Scientist: The surface this nanobody covers is a pair of helices and a neighbouring loop on a bacterial orphan protein.

The target is: MNRKVRGSNFMVTSNFWNNEFPDGEYSKSADEMQYINRILSTVAAQDIPAEKRGQVADYILFSLRHETIESAFKDKLEYLLVQLQEFQAK

The starting binder is: DVQLVESGGGLVQPGGSLRLSCAASGDIFSKAALGWYRQAPGKQRELVATISRYGLLYYADSVKGRFTISRDNAKNTVYLQMNSLRPEDTAVYYCNAFLLRPGIGLQDYWGQGTLVTVSS

In silico complex, binder last:
């Protein structure tokens, strides 16, 4: 077992979380959303930095509203949203 | 308990300004993406602008640069500042709350709407 794998997914760096989910007000283009959705389809909720989990939950809800999630990723991202809501409830 | 109450609509000349307000119940305000939709006669309701809890913004292309959405957490209120109004902005404007309810699914909540008329 590899106990050293913590935080972000090994394919996802801290630059991704900070660049795509900045503090304050921001927006996303359709191309940016496609990129983010692909990355988020590969991560588990516990791998998302705790301080970014709110922004990621907001983003998934936004992406669902705008129907920008490819059908192959939709179930995964909805599941991720549910997991993030459970973390925030604790 | 979900309550969304809009205000601020009215009659305004082209080039004028209005500020819409939507007071939301505190539990919805803290959980939902909040926003504004509008519906002109004979058209489908369209999304105008949204703001998430942590600042993710959306604006329809037709309103970018003219409309600004904001939120005031102390008052549980979301605003739409509408500048440089045009006749094509004439519509009933609806406040919306959008969220995922565990075990139920994606849910929309709507206010009653406030009429904006832009006419010379």
């Amino acid at each position: 077992m590899n106990r050293k794998v913590r935080g972000s997914n090994f394919m996802v760096t801290s630059n991704f979380w900070n660049n795509e989910f900045p503090d304050g007000e921001y927006s996303k283009s359709a191309d940016e959303m496609q990129y983010i959705n692909r990355i988020l389809s590969t991560v588990a909720a516990q791998d998302i930095p705790a301080e970014k989990r709110g922004q990621v939950a907001d983003y998934i809800l936004f992406s669902l509203r705008h129907e920008t999630i490819e059908s192959a990723f939709k179930d995964k991202l909805e599941y991720l949203l549910v997991q993030l809501q459970e973390f925030q409830a604790k | 308990d979900v309550q969304l109450v809009e205000s601020g609509g009215g009659l305004v000349q082209p080039g004028g300004s209005l500020r819409l307000s939507c007071a939301a119940s505190g539990d919805i305000f803290s959980k939902a993406a909040l926003g504004w939709y509008r519906q002109a006669p004979g058209k489908q309701r369209e999304l105008v602008a949204t703001i998430s809890r942590y600042g993710l913004l959306y604006y329809a292309d037709s309103v970018k640069g003219r409309f600004t959405i904001s939120r005031d957490n102390a008052k549980n209120t979301v605003y739409l500042q509408m500048n440089s109004l045009r006749p094509e902005d004439t519509a009933v404007y609806y406040c919306n709350a959008f969220l995922l309810r565990p075990g139920i699914g994606l849910q929309d909540y709507w206010g009653q709407g406030t009429l904006v008329t832009v006419s010379s």

Colleague: Numbering runs sequentially along each chain, with no antibody scheme. All structures and outcomes here are computed, and none is confirmed by experiment. Each candidate carries binder mutations made on the template, the best design so far.

Scientist: Is Y54M, Y58Q, F98Y and L106A expected to keep, gain or lose binding? Binder Y54 lies on target G54, Q55 and D58, Y58 on target F62 and H66, F98 on target L61 and R65, and L106 on target L64.

Colleague: It is predicted to lose a great deal. The first three positions keep their partners, but A106 loses steady contact. Reduced hydrophobic coverage may contribute, though no single mutation can be blamed.

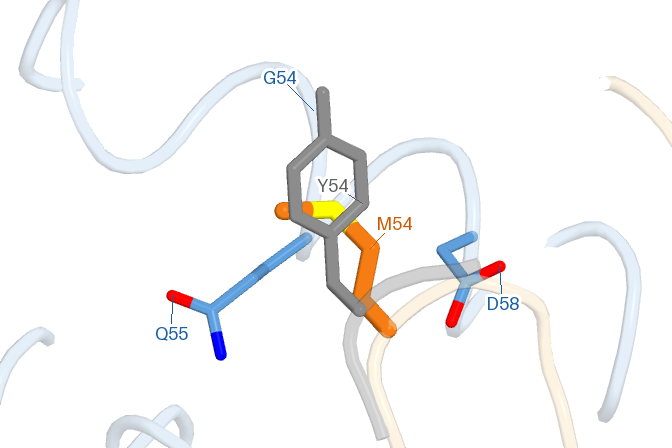
Y54M beside target G54, Q55 and D58, with the old side chain gray, the new one orange and target residues blue. These views use one predicted model apiece and draw its polar contacts as dashes; some don't hold up in repeat predictions, and the text doesn't count them.

Scientist: Does L106I, changing the CDR3 leucine against target L64, improve binding, or is it a liability?

Colleague: It improves predicted binding and enters the template. I106 reaches target L61 and R65 as well as L64. Branching nearer the backbone probably fits this helix better while staying hydrophobic.

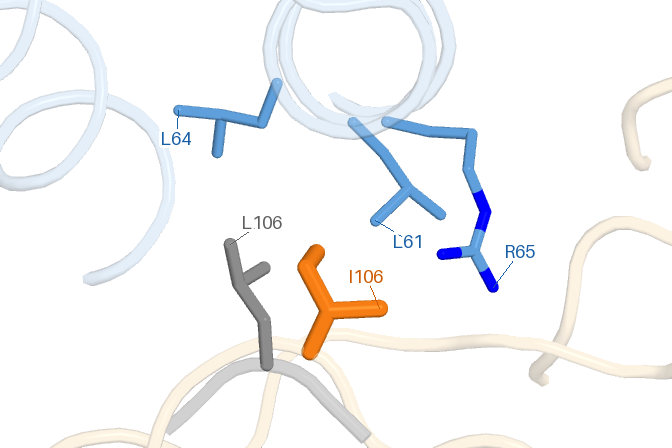
L106I beside target L61, L64 and R65.

Scientist: What is your verdict on Y54S, G55N, L56R and D108P? Binder Y54 rests against target D58, G55 bonds to the backbone of target Y26, L56 touches target Y26, S27, Y59 and F62, and D108 pairs with target R65.

Colleague: A severe hindrance, by prediction. No reliable binding arrangement emerges, so new contacts cannot be read. Putting charge into an aromatic patch and removing a salt bridge are both plausible causes.

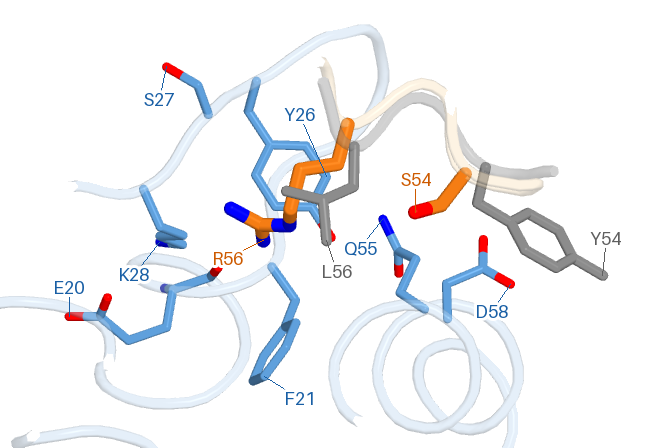
L56R and Y54S laid onto the earlier design's pose, near target Y26, S27, Q55 and D58.

Scientist: Is Y54W alone likely to gain or lose affinity? That CDR2 tyrosine covers target G54, Q55 and D58.

Colleague: It is expected to lose affinity. W54 keeps those partners, but neighbouring binder R53 loses its salt bridge to target D58, so the larger ring may disturb the loop.

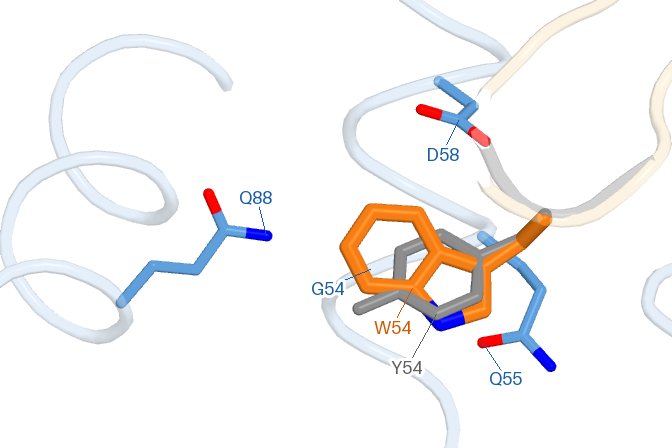
Y54W beside target G54, Q55, D58 and Q88.

Scientist: How does Y54R with N96D compare with the template? The tyrosine sits on that same patch, while binder N96 in CDR3 only grazes target R65.

Colleague: Its predicted affinity falls far short. R54 forms a salt bridge with target D58, and D96 another with target R65, but binder R53 loses its hold on D58. The new charge pairs may not repay that loss and the cost of shedding water.

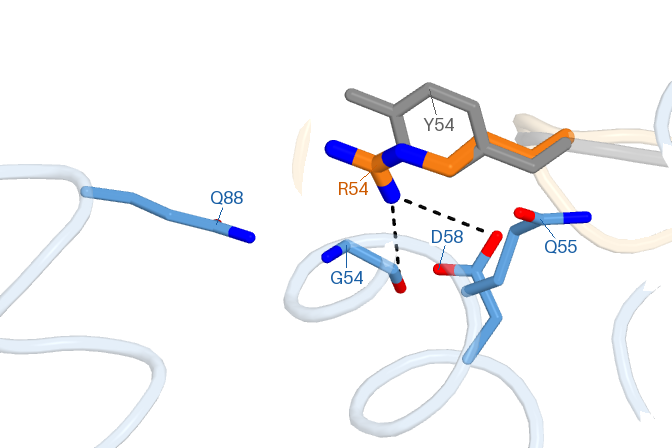
Y54R beside target G54, Q55, D58 and Q88.

Scientist: How would binding shift with L57T? This CDR2 leucine leans on target E25 and shares a backbone hydrogen bond with target Y26.

Colleague: It is predicted to weaken. T57 keeps that bond and adds another to the Y26 backbone, but no longer rests on E25. The extra bond apparently cannot replace what leucine provides.

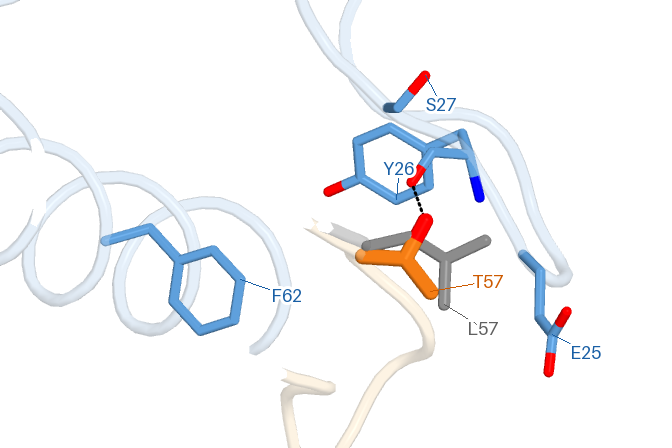
L57T beside target E25, Y26, S27 and F62.

Scientist: Should Y54W with L100F keep, gain or lose binding? Binder Y54 covers target G54, Q55 and D58, and L100 in CDR3 touches target L81.

Colleague: It is predicted to gain, and both mutations join the template. W54 additionally reaches target Q88, while F100 spans target L64, E78 and L81 and bonds through its backbone to Q85. Since Y54W alone is unfavorable, L100F makes the difference here, perhaps because its ring bridges both helices.

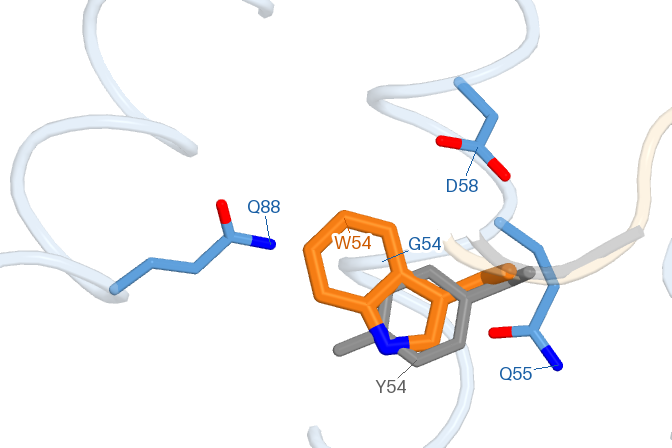
Y54W in the double mutant, beside target G54, Q55, D58 and Q88.

Scientist: On this template, is L57T an improvement or a liability? The leucine still contacts target E25 and Y26.

Colleague: A predicted liability again. This time T57 retains the E25 contact and adds its bond to Y26, so the contacts do not explain the loss.

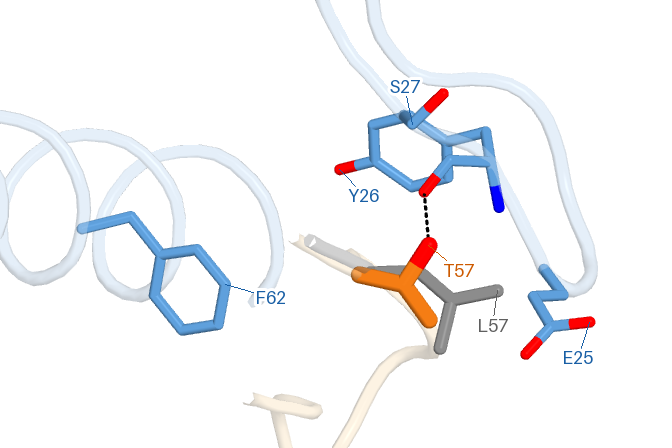
L57T on the updated template, beside target E25, Y26, S27 and F62.

Scientist: Are T50I, L56I, L57T and N96T together a help or a hindrance? Binder T50 touches target F62, L56 sits among target Y26, D58, Y59 and F62, L57 meets target E25 and Y26, and N96 brushes target R65.

Colleague: A major hindrance to computed binding. I50 stays on F62 and T96 bonds to R65, but I56 shifts to target G54 and Q55, and T57 loses the backbone bond to Y26. CDR2 seems to slip from its seat, though the cause is not isolated.

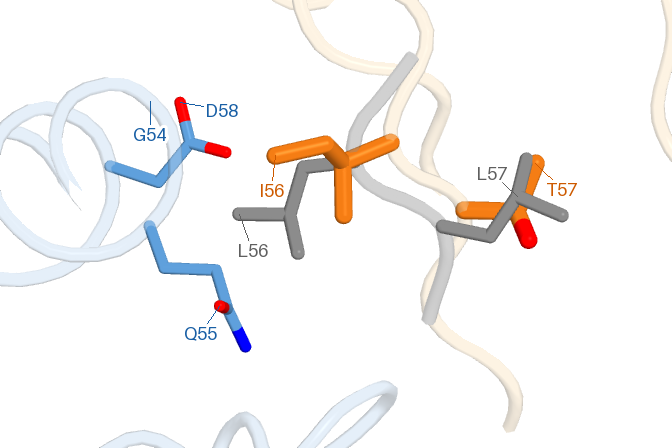
L56I and L57T near target G54, Q55 and D58, with the old binder laid onto the new pose.

Scientist: Would L56P alone gain or lose affinity, given that leucine's contacts with target Y26, D58, Y59 and F62?

Colleague: It is expected to lose heavily. P56 only skims target E25, and binder G55 loses its backbone bond to Y26. Proline probably both vacates the aromatic pocket and constrains the loop.

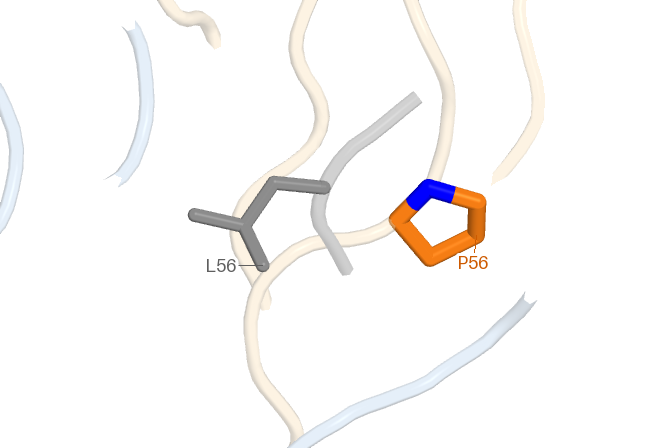
L56P with the old binder laid onto the new pose and no target residue close enough to draw.

Scientist: How does I51G measure up to the template? This CDR2 isoleucine hardly reaches target E25.

Colleague: It falls short in predicted affinity. G51 has no lasting target contact, but there is little to lose. Isoleucine may instead support the loop from within.

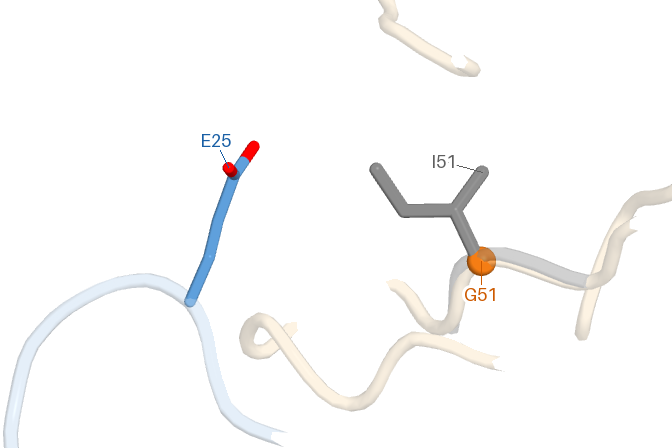
I51G near target E25.

Scientist: What happens to binding with S52R, where the CDR2 serine lies against target D58?

Colleague: Modelled binding weakens sharply. R52 still touches D58, but binder R53 and G55 lose their backbone bonds to target D58 and Y26, respectively. The long side chain probably crowds the loop away.

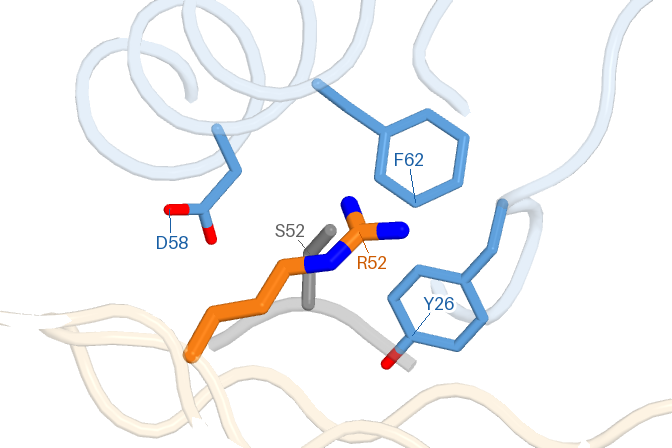
S52R beside target Y26, D58 and F62.

Scientist: Is F100M expected to keep, gain or lose binding? The ring currently spans target L64, E78 and L81.

Colleague: A large loss is expected. M100 touches target L81 and Q85 but gives up L64 and E78, suggesting that a flexible hydrophobic chain cannot replace the broad ring.

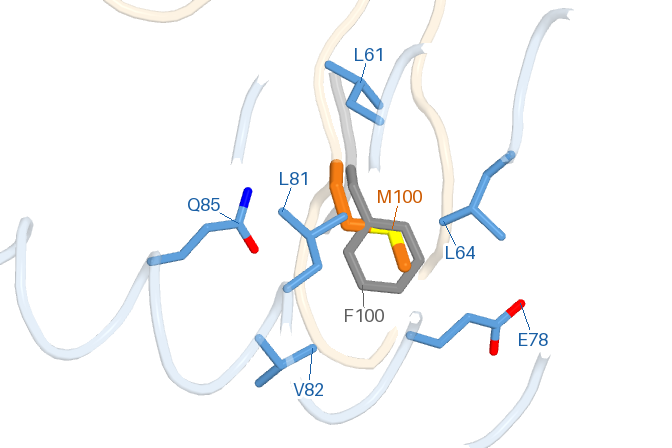
F100M among target L64, E78, L81 and Q85.

Scientist: Do A33S, F98L, F100L and I106L improve binding, or are they a liability? Binder A33 in CDR1 grazes target L61, F98 covers target L61, F62 and R65, F100 spans target L64, E78 and L81, and I106 meets target L64 and R65.

Colleague: A serious predicted liability. S33 bonds to R65, but L98 loses F62, L100 loses L64, and L106 loses R65. Reversing two earlier favorable mutations probably contributes.

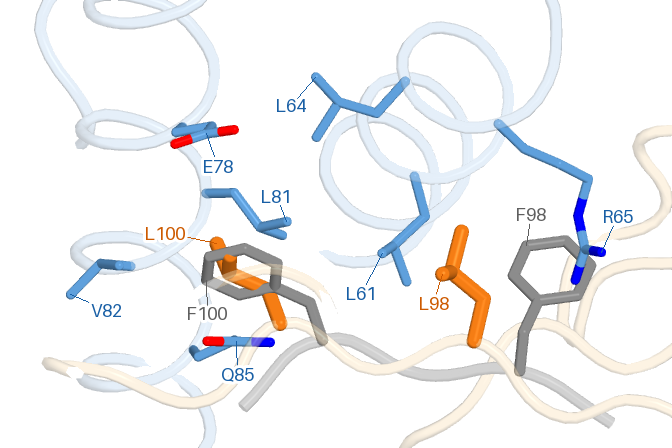
F100L and F98L among target L61, L64, R65, E78 and L81.

Scientist: What is your verdict on A32S, S52G, Y58E and F98L? Binder A32 has no stable contact, S52 touches target D58, Y58 touches target F62, and F98 covers target L61, F62 and R65.

Colleague: A help to predicted binding, and all four enter the template. Binder E58 lies against target Y26, F62 and H66, hydrogen bonding to the histidine. G52 makes only light contact, L98 keeps L61 and R65, and S32 stays off the target. The new bond and extra room may let CDR2 settle, but no mutation earns individual credit.

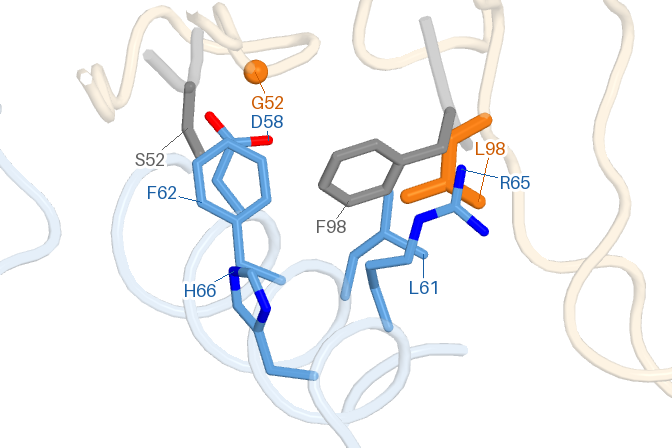
F98L and S52G beside target D58, L61, F62, R65 and H66.

Scientist: Is P102R likely to gain or lose affinity? This CDR3 proline rests on target V82.

Colleague: Neither; predicted affinity roughly holds, and the template keeps proline. R102 retains V82 and adds a salt bridge to target E86, which may be too exposed to water to add much.

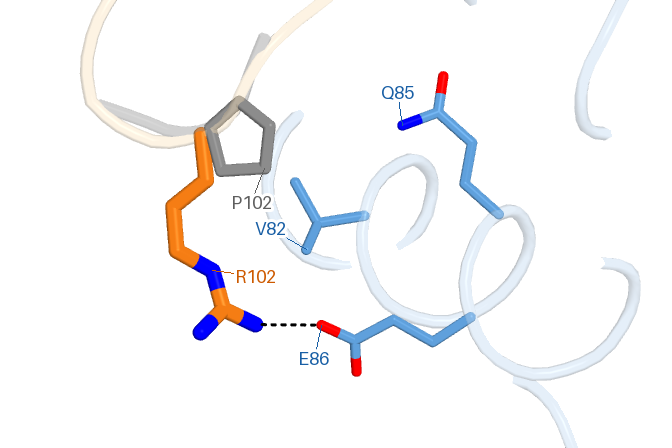
P102R beside target V82, Q85 and E86.

Scientist: Which design is best overall?

Colleague: The one carrying A32S, S52G, Y54W, Y58E, F98L, L100F and L106I. Its predicted binding is far better than the start's, and its interface is modelled with confidence.

Its sequence is: DVQLVESGGGLVQPGGSLRLSCAASGDIFSKSALGWYRQAPGKQRELVATIGRWGLLEYADSVKGRFTISRDNAKNTVYLQMNSLRPEDTAVYYCNALLFRPGIGIQDYWGQGTLVTVSS

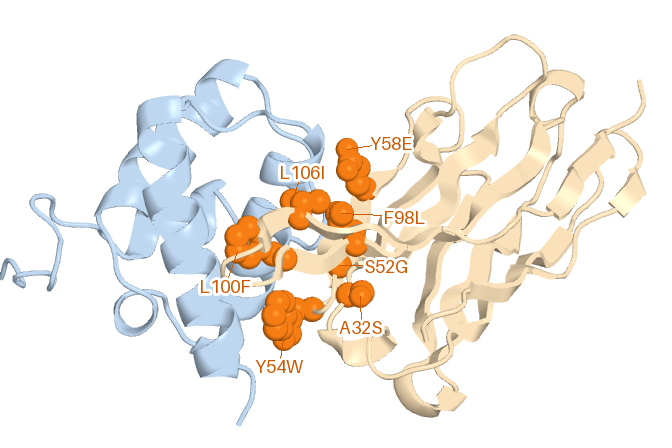
The whole final complex, with the target pale blue, the binder pale orange and side chains that differ from the start as orange spheres.

Scientist: So what does this target want from a binder?

Colleague: The predictions favor well-fitted hydrophobic side chains: leucine at binder 56 among target Y26, Y59 and F62, phenylalanine at 100 between target L64 and L81, and isoleucine at 106 against L64. Around these, the CDR2 backbone bonds to target Y26 and D58, while binder Y37, N96 and acidic D108 hold target R65.

They also favor keeping binder I51 and L57. Tryptophan at 54, glycine at 52, glutamate at 58 and leucine at 98 are supported only in combination. They disfavor proline at 56, bulky arginine at 52, methionine at 100, and polar contacts gained at the expense of existing packing or backbone bonds.